The binder covers a largely nonpolar surface of a bacterial Pleckstrin homology domain-containing protein from Microcella, where a helix bearing tryptophan, leucine and valine lies beside strands and loops edged with arginines.

The target sequence is: MPTTIHADPSGLTLRLGWLDRVLALRGDVRIHASDIDVIAVVPDGLASVAGIRAPGLGIPGARKIGTWRRRQGATVAVVRGRGPALSITATGGPVRRIVLSAPDAAERAAALQAALAGERS

The starting design, a three-helix minibinder of 69 residues, is: DEERAERERRFRRLARRIRRFLADGPDSPEDLAEMRRIYEELIELMEDEDAPEEVAEFREIMRETYGFQ

Predicted complex (target, then binder):
Amino acid sequence: MPTTIHADPSGLTLRLGWLDRVLALRGDVRIHASDIDVIAVVPDGLASVAGIRAPGLGIPGARKIGTWRRRQGATVAVVRGRGPALSITATGGPVRRIVLSAPDAAERAAALQAALAGERS
Amino acid sequence: DEERAERERRFRRLARRIRRFLADGPDSPEDLAEMRRIYEELIELMEDEDAPEEVAEFREIMRETYGFQ
């Protein structure tokens, strides 16, 4: 089961697939609608993830999968390669950012915005 | 959803074992043997879920990190 992201007017959920759950040592991420700040695209997902990685299995290659901690809060990253990624920020809760690699990140960002507003795309 | 709850319980047990492995220092022969057992159990779980791409990626990662087949 691959990692997926879904939204509705109540918020959004990053649902981790089996491998990503193991590599990240965590379950799914939920961000309530009232906490969602910005849904954007970054051109290089790998470069955009900063902070101190929470303990986890060593992941070789151009991958960042897991939790990165900074003073502002945690980033949950599921990033493979230097290509485009969704970047979702939150104003509250323990997870303040999600970064998810997607070759179609712009289309995905638009779809998430529509789903949060209750629109169909 | 009974099957989903069972998978979640298995994942939590495996995650606890992985965290113990990481806390103890991943360099000892005993720790590496335990990680190999965890790895084999995770492969079985993924194969039961018909996830061949995830299995292939996990094998690659574990081979490069720990030398496992």

All structures and changes in binding described here come from computation, not from experiment. Each variant is built on, and compared with, the best design so far, called the template.

From what the model says, Leu42→Met + Leu45→Tyr + Glu49→Met likely diminishes binding greatly. These second-helix positions keep their target partners, Val22 for the first and Trp18 for the other two. However, the binder's first helix loses contacts with target Trp18 and Arg21, including a salt bridge, so the new side chains may disturb how that helix sits.

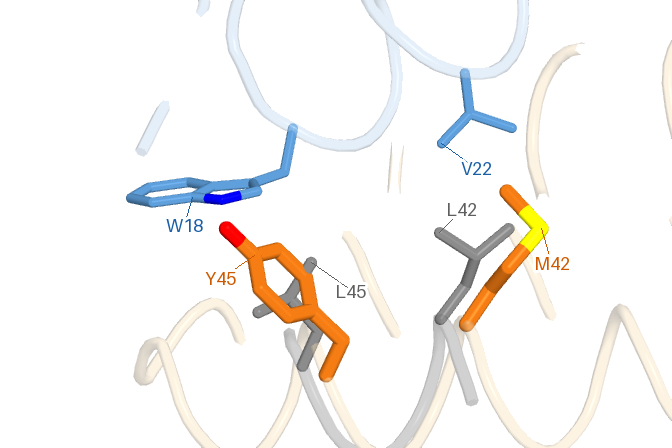
Leu42→Met and Leu45→Tyr beside target Trp18 and Val22, with old side chains in gray, new ones in orange and target residues in blue. Dashes in these pictures mark polar contacts in a single prediction; only those that persist from model to model count as bonds in the text.

Introducing Met46→Leu is predicted to lower binding. In the second helix, methionine spans target Trp18 and Leu19, whereas the shorter, branched leucine reaches only Leu19. Binder Glu54 also loses its hydrogen bonds to the backbone of both residues, suggesting that methionine helps seat this end of the interface.

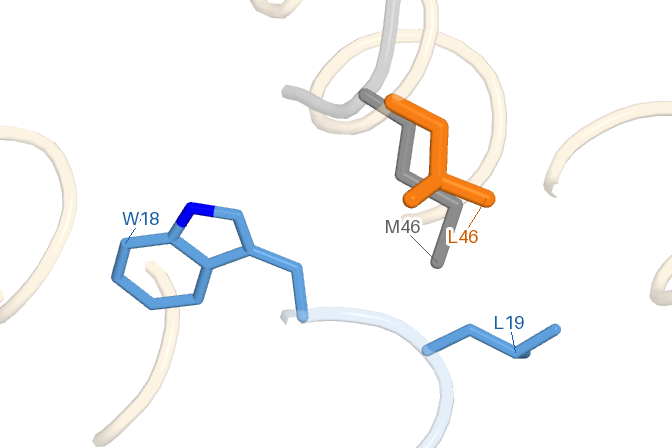
Met46→Leu beside target Trp18 and Leu19.

What Met35→Asp + Leu45→Trp + Glu49→Tyr produces is much weaker predicted binding. The original residues lie against target Leu57 and Trp18, but the variant cannot be placed reliably. A charge beside the leucine or crowding around the tryptophan could be responsible.

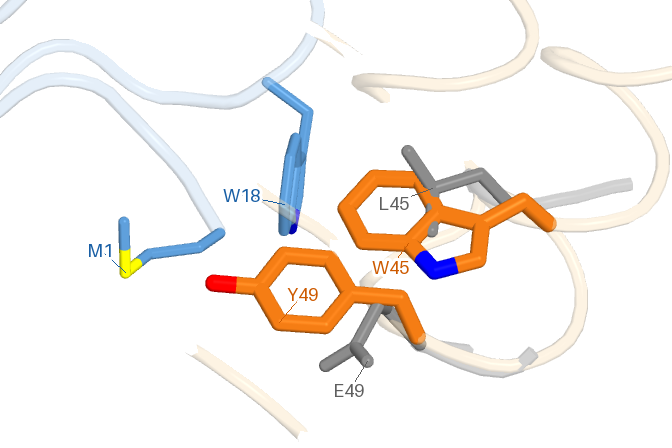
Glu49→Tyr and Leu45→Trp, overlaid on the template's pose, with target Met1 and Trp18.

With Arg4→Trp + Ile18→Tyr + Arg19→Leu, modelled binding drops sharply. Binder Trp4 replaces a positive charge near target Arg15 and meets target Met1 and Trp18. Further along the first helix, Tyr18 fails to keep isoleucine's contacts with target Leu25 and Leu57, and the new leucine trades a backbone hydrogen bond for packing against target Leu25 and Pro55. The losses apparently outweigh the gains.

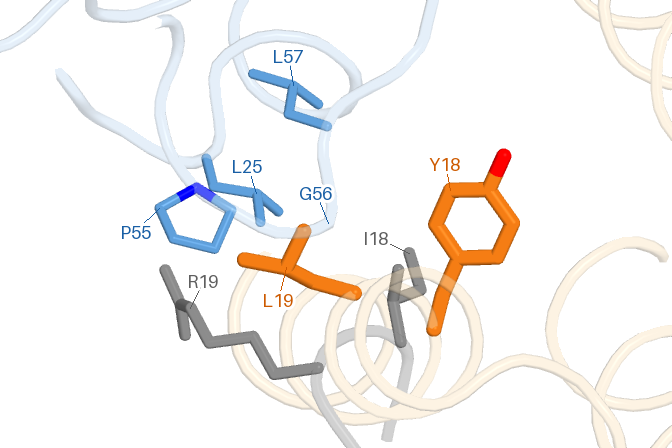
Arg19→Leu and Ile18→Tyr near target Leu25, Pro55, Gly56 and Leu57.

According to the model, Met35→Leu + Met46→Ile + Tyr66→Leu likely weakens binding substantially. In the template, positions 35 and 66 contact target Leu57, and position 46 contacts target Trp18 and Leu19. No dependable arrangement emerges for the variant, which suggests that nonpolar character alone is not enough.

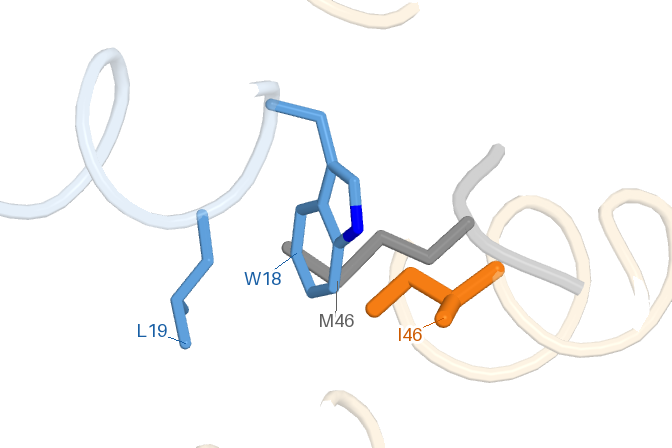
Met46→Ile beside target Trp18 and Leu19.

Introducing Glu2→Ala + Arg7→Glu + Asp50→Met is expected to lower binding markedly. Position 2 stays off the target, position 7 still meets target Trp18, and the binder's loop gains packing against target Trp18 and Leu19 through Met50. This may come at a price, since binder Glu54 loses hydrogen bonds to the target backbone and binder Met35 leaves target Leu57.

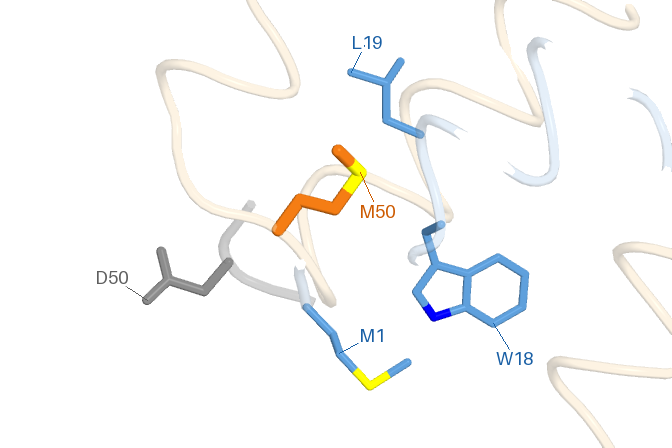
Asp50→Met near target Met1, Trp18 and Leu19.

Met46→Phe produces far weaker computed binding. The binder no longer has a well-defined position on the target. A rigid ring plausibly fits poorly where flexible methionine lies against target Trp18 and Leu19.

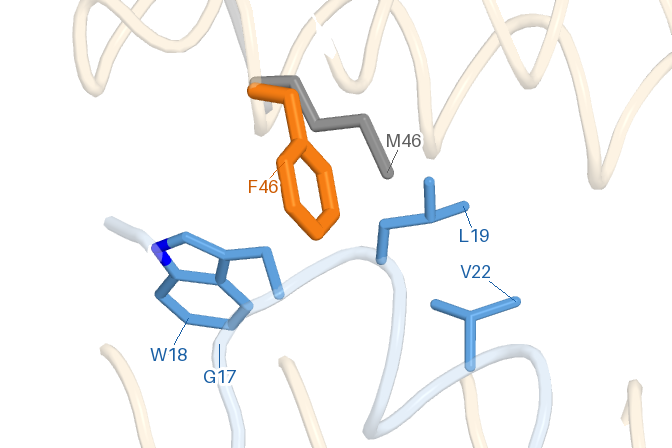
Met46→Phe, overlaid on the template's pose, with target Gly17, Trp18, Leu19 and Val22.

With Leu22→Phe, binding falls steeply, per the model. This first-helix position keeps its contact with target Gly56 and adds target Leu57, while the distant binder Glu54 loses its hydrogen bond to the backbone of target Trp18. These modest changes do not explain so large a decline.

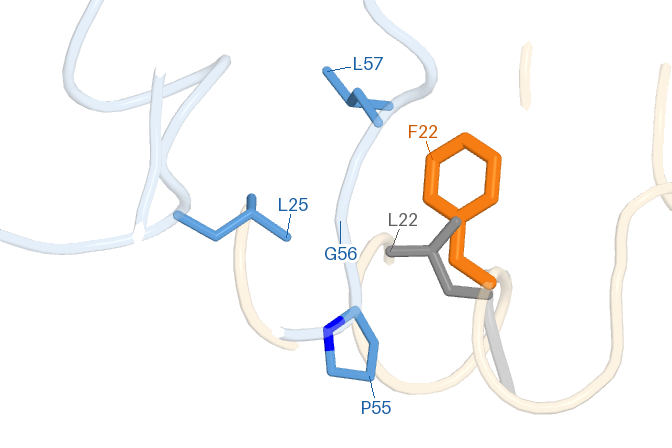
Leu22→Phe near target Leu25, Pro55, Gly56 and Leu57.

The model indicates that Arg19→Asn likely diminishes binding greatly. Arginine hydrogen-bonds to the backbone of target Leu25, which the shorter asparagine only grazes. Despite some new contacts elsewhere, binder Glu54 loses its bonds to the backbone of target Trp18 and Leu19, so the effect seems to spread across the interface.

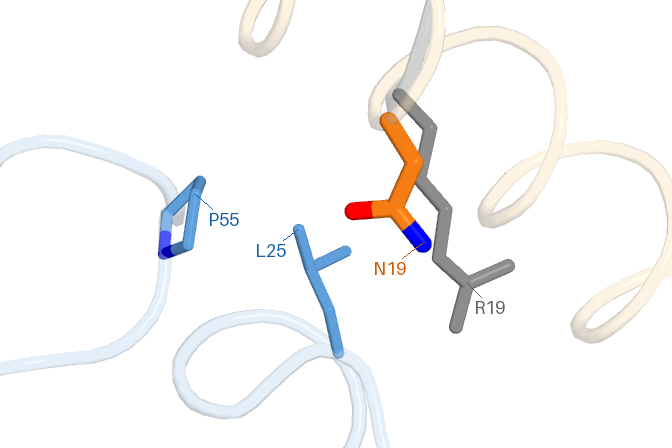
Arg19→Asn beside target Leu25 and Pro55.

Introducing Arg4→Glu + Glu49→Lys + Ala51→Leu is predicted to reduce binding. Position 4 sheds its like charge near target Arg15, while binder Lys49 keeps, and Leu51 gains, contact with target Trp18. Binder Glu54 again loses the same hydrogen bonds, for which extra packing may be a poor substitute.

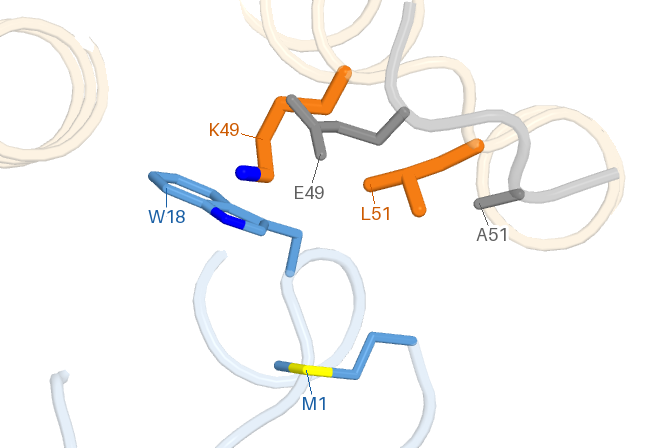
Glu49→Lys and Ala51→Leu near target Met1 and Trp18.

What Arg7→Lys + Ala15→Leu + Glu64→Tyr yields is much weaker modelled binding. In the template, Arg7 meets target Trp18, Ala15 brushes target Leu25 and Glu64 rests on target Pro60. Leucine may crowd the interface, but the variant's placement is too uncertain to identify a cause.

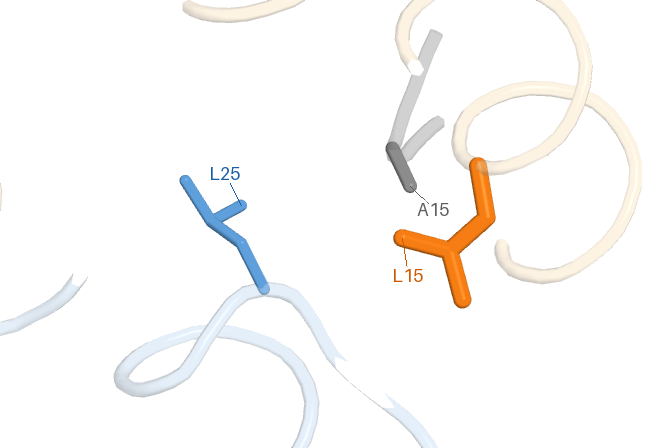
Ala15→Leu beside target Leu25.

With Ile18→Leu + Met46→Lys + Thr65→Asn, predicted binding drops. The binder shifts, and position 18 gives up target Leu25 and Leu57 for a glancing contact with target Val22. Binder Lys46 retains target Trp18 but not Leu19, and binder Asn65 preserves the hydrogen bond to target Gly58 without threonine's packing. Thinner nonpolar contact is a plausible cause.

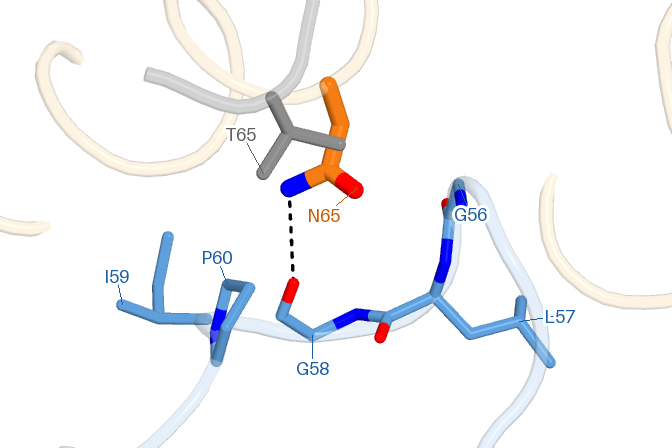
Thr65→Asn beside the target segment from Gly56 to Pro60.

From what the model says, Arg19→Asn + Leu22→Phe + Glu49→Met likely enhances binding, and this variant replaces the starting design as the template. The binder repositions, releasing target Arg21. Instead of arginine's bond to target Leu25, Asn19 hydrogen-bonds to the backbones of target Val22 and Gly56 while resting against Leu25. Binder Phe22 extends from target Gly56 to Leu23 and Leu57, its backbone bonding to target Arg53, and binder Met49 maintains contact with target Trp18.

The first two mutations are each strongly unfavorable alone, and the third is not tested singly. The gain therefore belongs to the combination, probably because the new position lets a short amide and a large ring both fit.

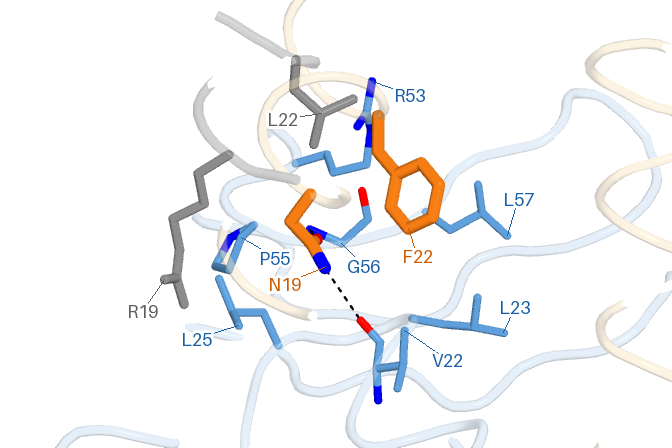
Leu22→Phe and Arg19→Asn among target Val22, Leu23, Leu25, Arg53, Gly56 and Leu57.

Introducing Thr65→Ala into this template is expected to lower binding. The third-helix threonine only skims target Ile59, whereas alanine settles against target Pro60, as do binder Ile61 and Glu64. However, binder Phe22 loses its bond to target Arg53 and binder Phe58 leaves target Leu23, so a closer local fit may cost contacts elsewhere.

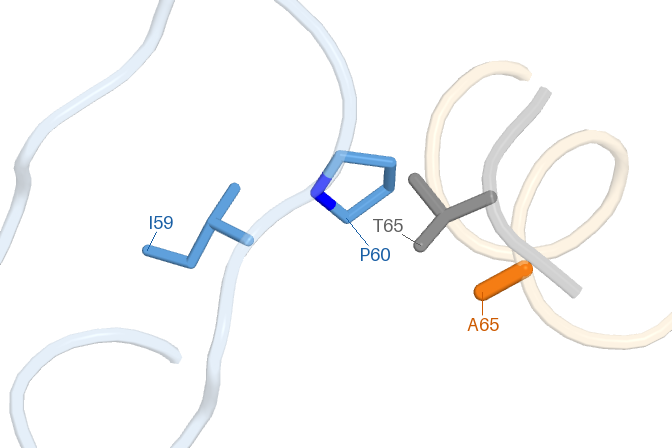
Thr65→Ala beside target Ile59 and Pro60.

Asn19→Arg + Ala23→Arg + Thr65→Asn produces weaker computed binding. The binder moves, and the new residues hydrogen-bond to the target backbone at Arg21, Leu25 and Gly58, respectively. Although positions 23 and 65 previously made only slight contact, these gains apparently do not repay the loss of asparagine's bridge between target Val22 and Gly56 and of binder Phe22's contact with target Leu23.

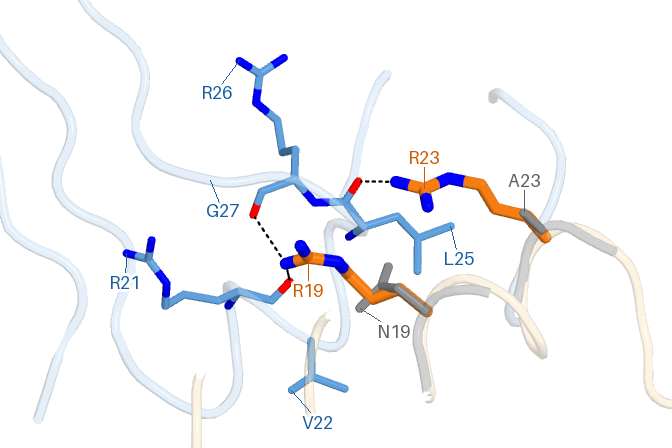
Asn19→Arg and Ala23→Arg near target Arg21, Val22 and Leu25.

With Asn19→Leu + Phe22→Leu + Asp31→Arg, binding drops sharply, per the model. Leucine at position 19 still meets target Leu25 but cannot form the amide's hydrogen bonds. At position 22, the ring's broad packing shrinks to a light touch on target Leu57. Position 31 has no stable target contact before or after, making the other two mutations the likelier causes.

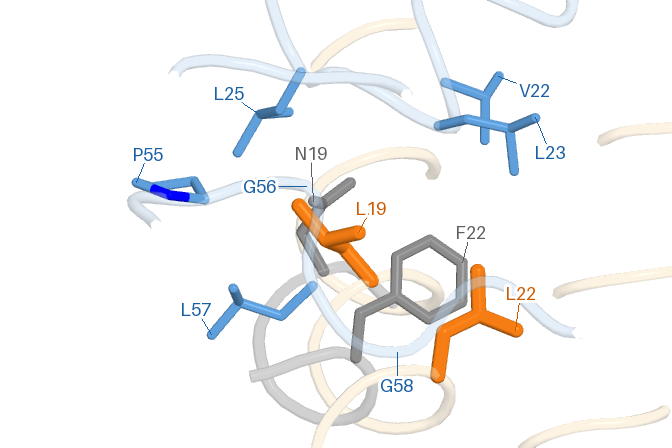
Asn19→Leu and Phe22→Leu near target Val22, Leu23, Leu25, Gly56 and Leu57.

The model suggests that Glu57→Phe likely diminishes binding severely. This third-helix glutamate lies against target Leu19 and forms salt bridges with target Arg63 and Arg80. Phenylalanine cannot pair with those charges, which may be why no credible bound arrangement is found.

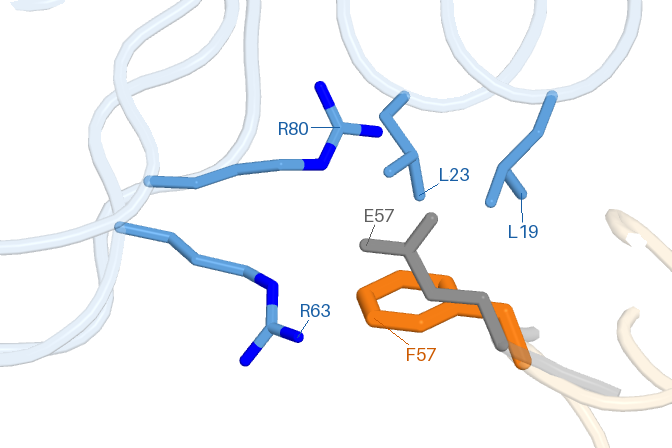
Glu57→Phe, overlaid on the template's pose, with target Leu19, Leu23, Arg63 and Arg80.

Introducing Leu32→Arg is predicted to raise binding, and the mutation is kept. Neither side chain at this second-helix position makes a lasting contact with the target, so the contacts do not explain the gain.

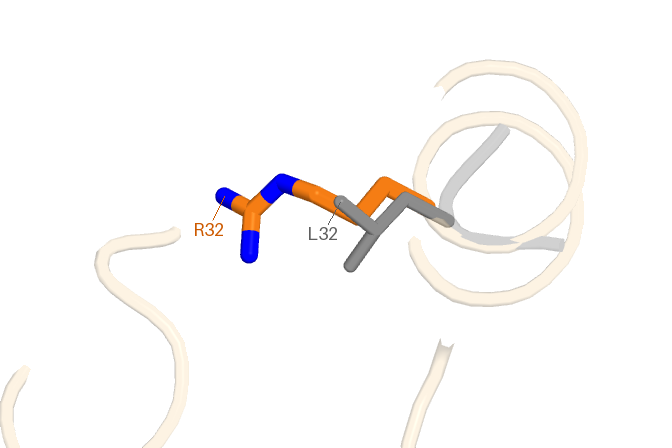
Leu32→Arg, with no target residue close enough to be drawn.

The best design overall carries Arg19→Asn + Leu22→Phe + Leu32→Arg + Glu49→Met. Its interface is modelled with confidence, and its predicted binding is far better than that of the starting design.

Its sequence is: DEERAERERRFRRLARRINRFFADGPDSPEDRAEMRRIYEELIELMEDMDAPEEVAEFREIMRETYGFQ

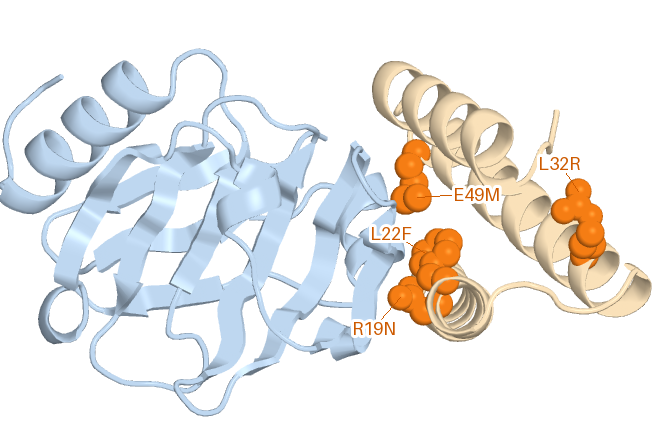
The final complex, with the target in pale blue, the binder in pale orange and side chains that differ from the start as orange spheres.

The predictions favor a binder that covers the target's Trp18, Leu19, Val22 and Leu23 with well-fitted nonpolar side chains, here Phe11, Ala15, Leu42, Met46, Met49 and Phe58. In the first helix, they favor a short amide at position 19 to bond with the target backbone and an aromatic ring at position 22 to span the target's helix and strand, introduced together with Met49. In the third helix, they favor two acidic anchors: Glu54 for the backbone of target Met1, Trp18 and Leu19, and Glu57 for target Arg63 and Arg80. Outside the interface, arginine is preferred to leucine at position 32.

They disfavor replacing binder Met46 with branched or aromatic residues, exchanging Glu57 for a nonpolar ring, trimming Thr65 to alanine, and introducing Asn19 or Phe22 alone. They also argue against adding bulk around target Trp18 at the expense of existing hydrogen bonds to the target backbone.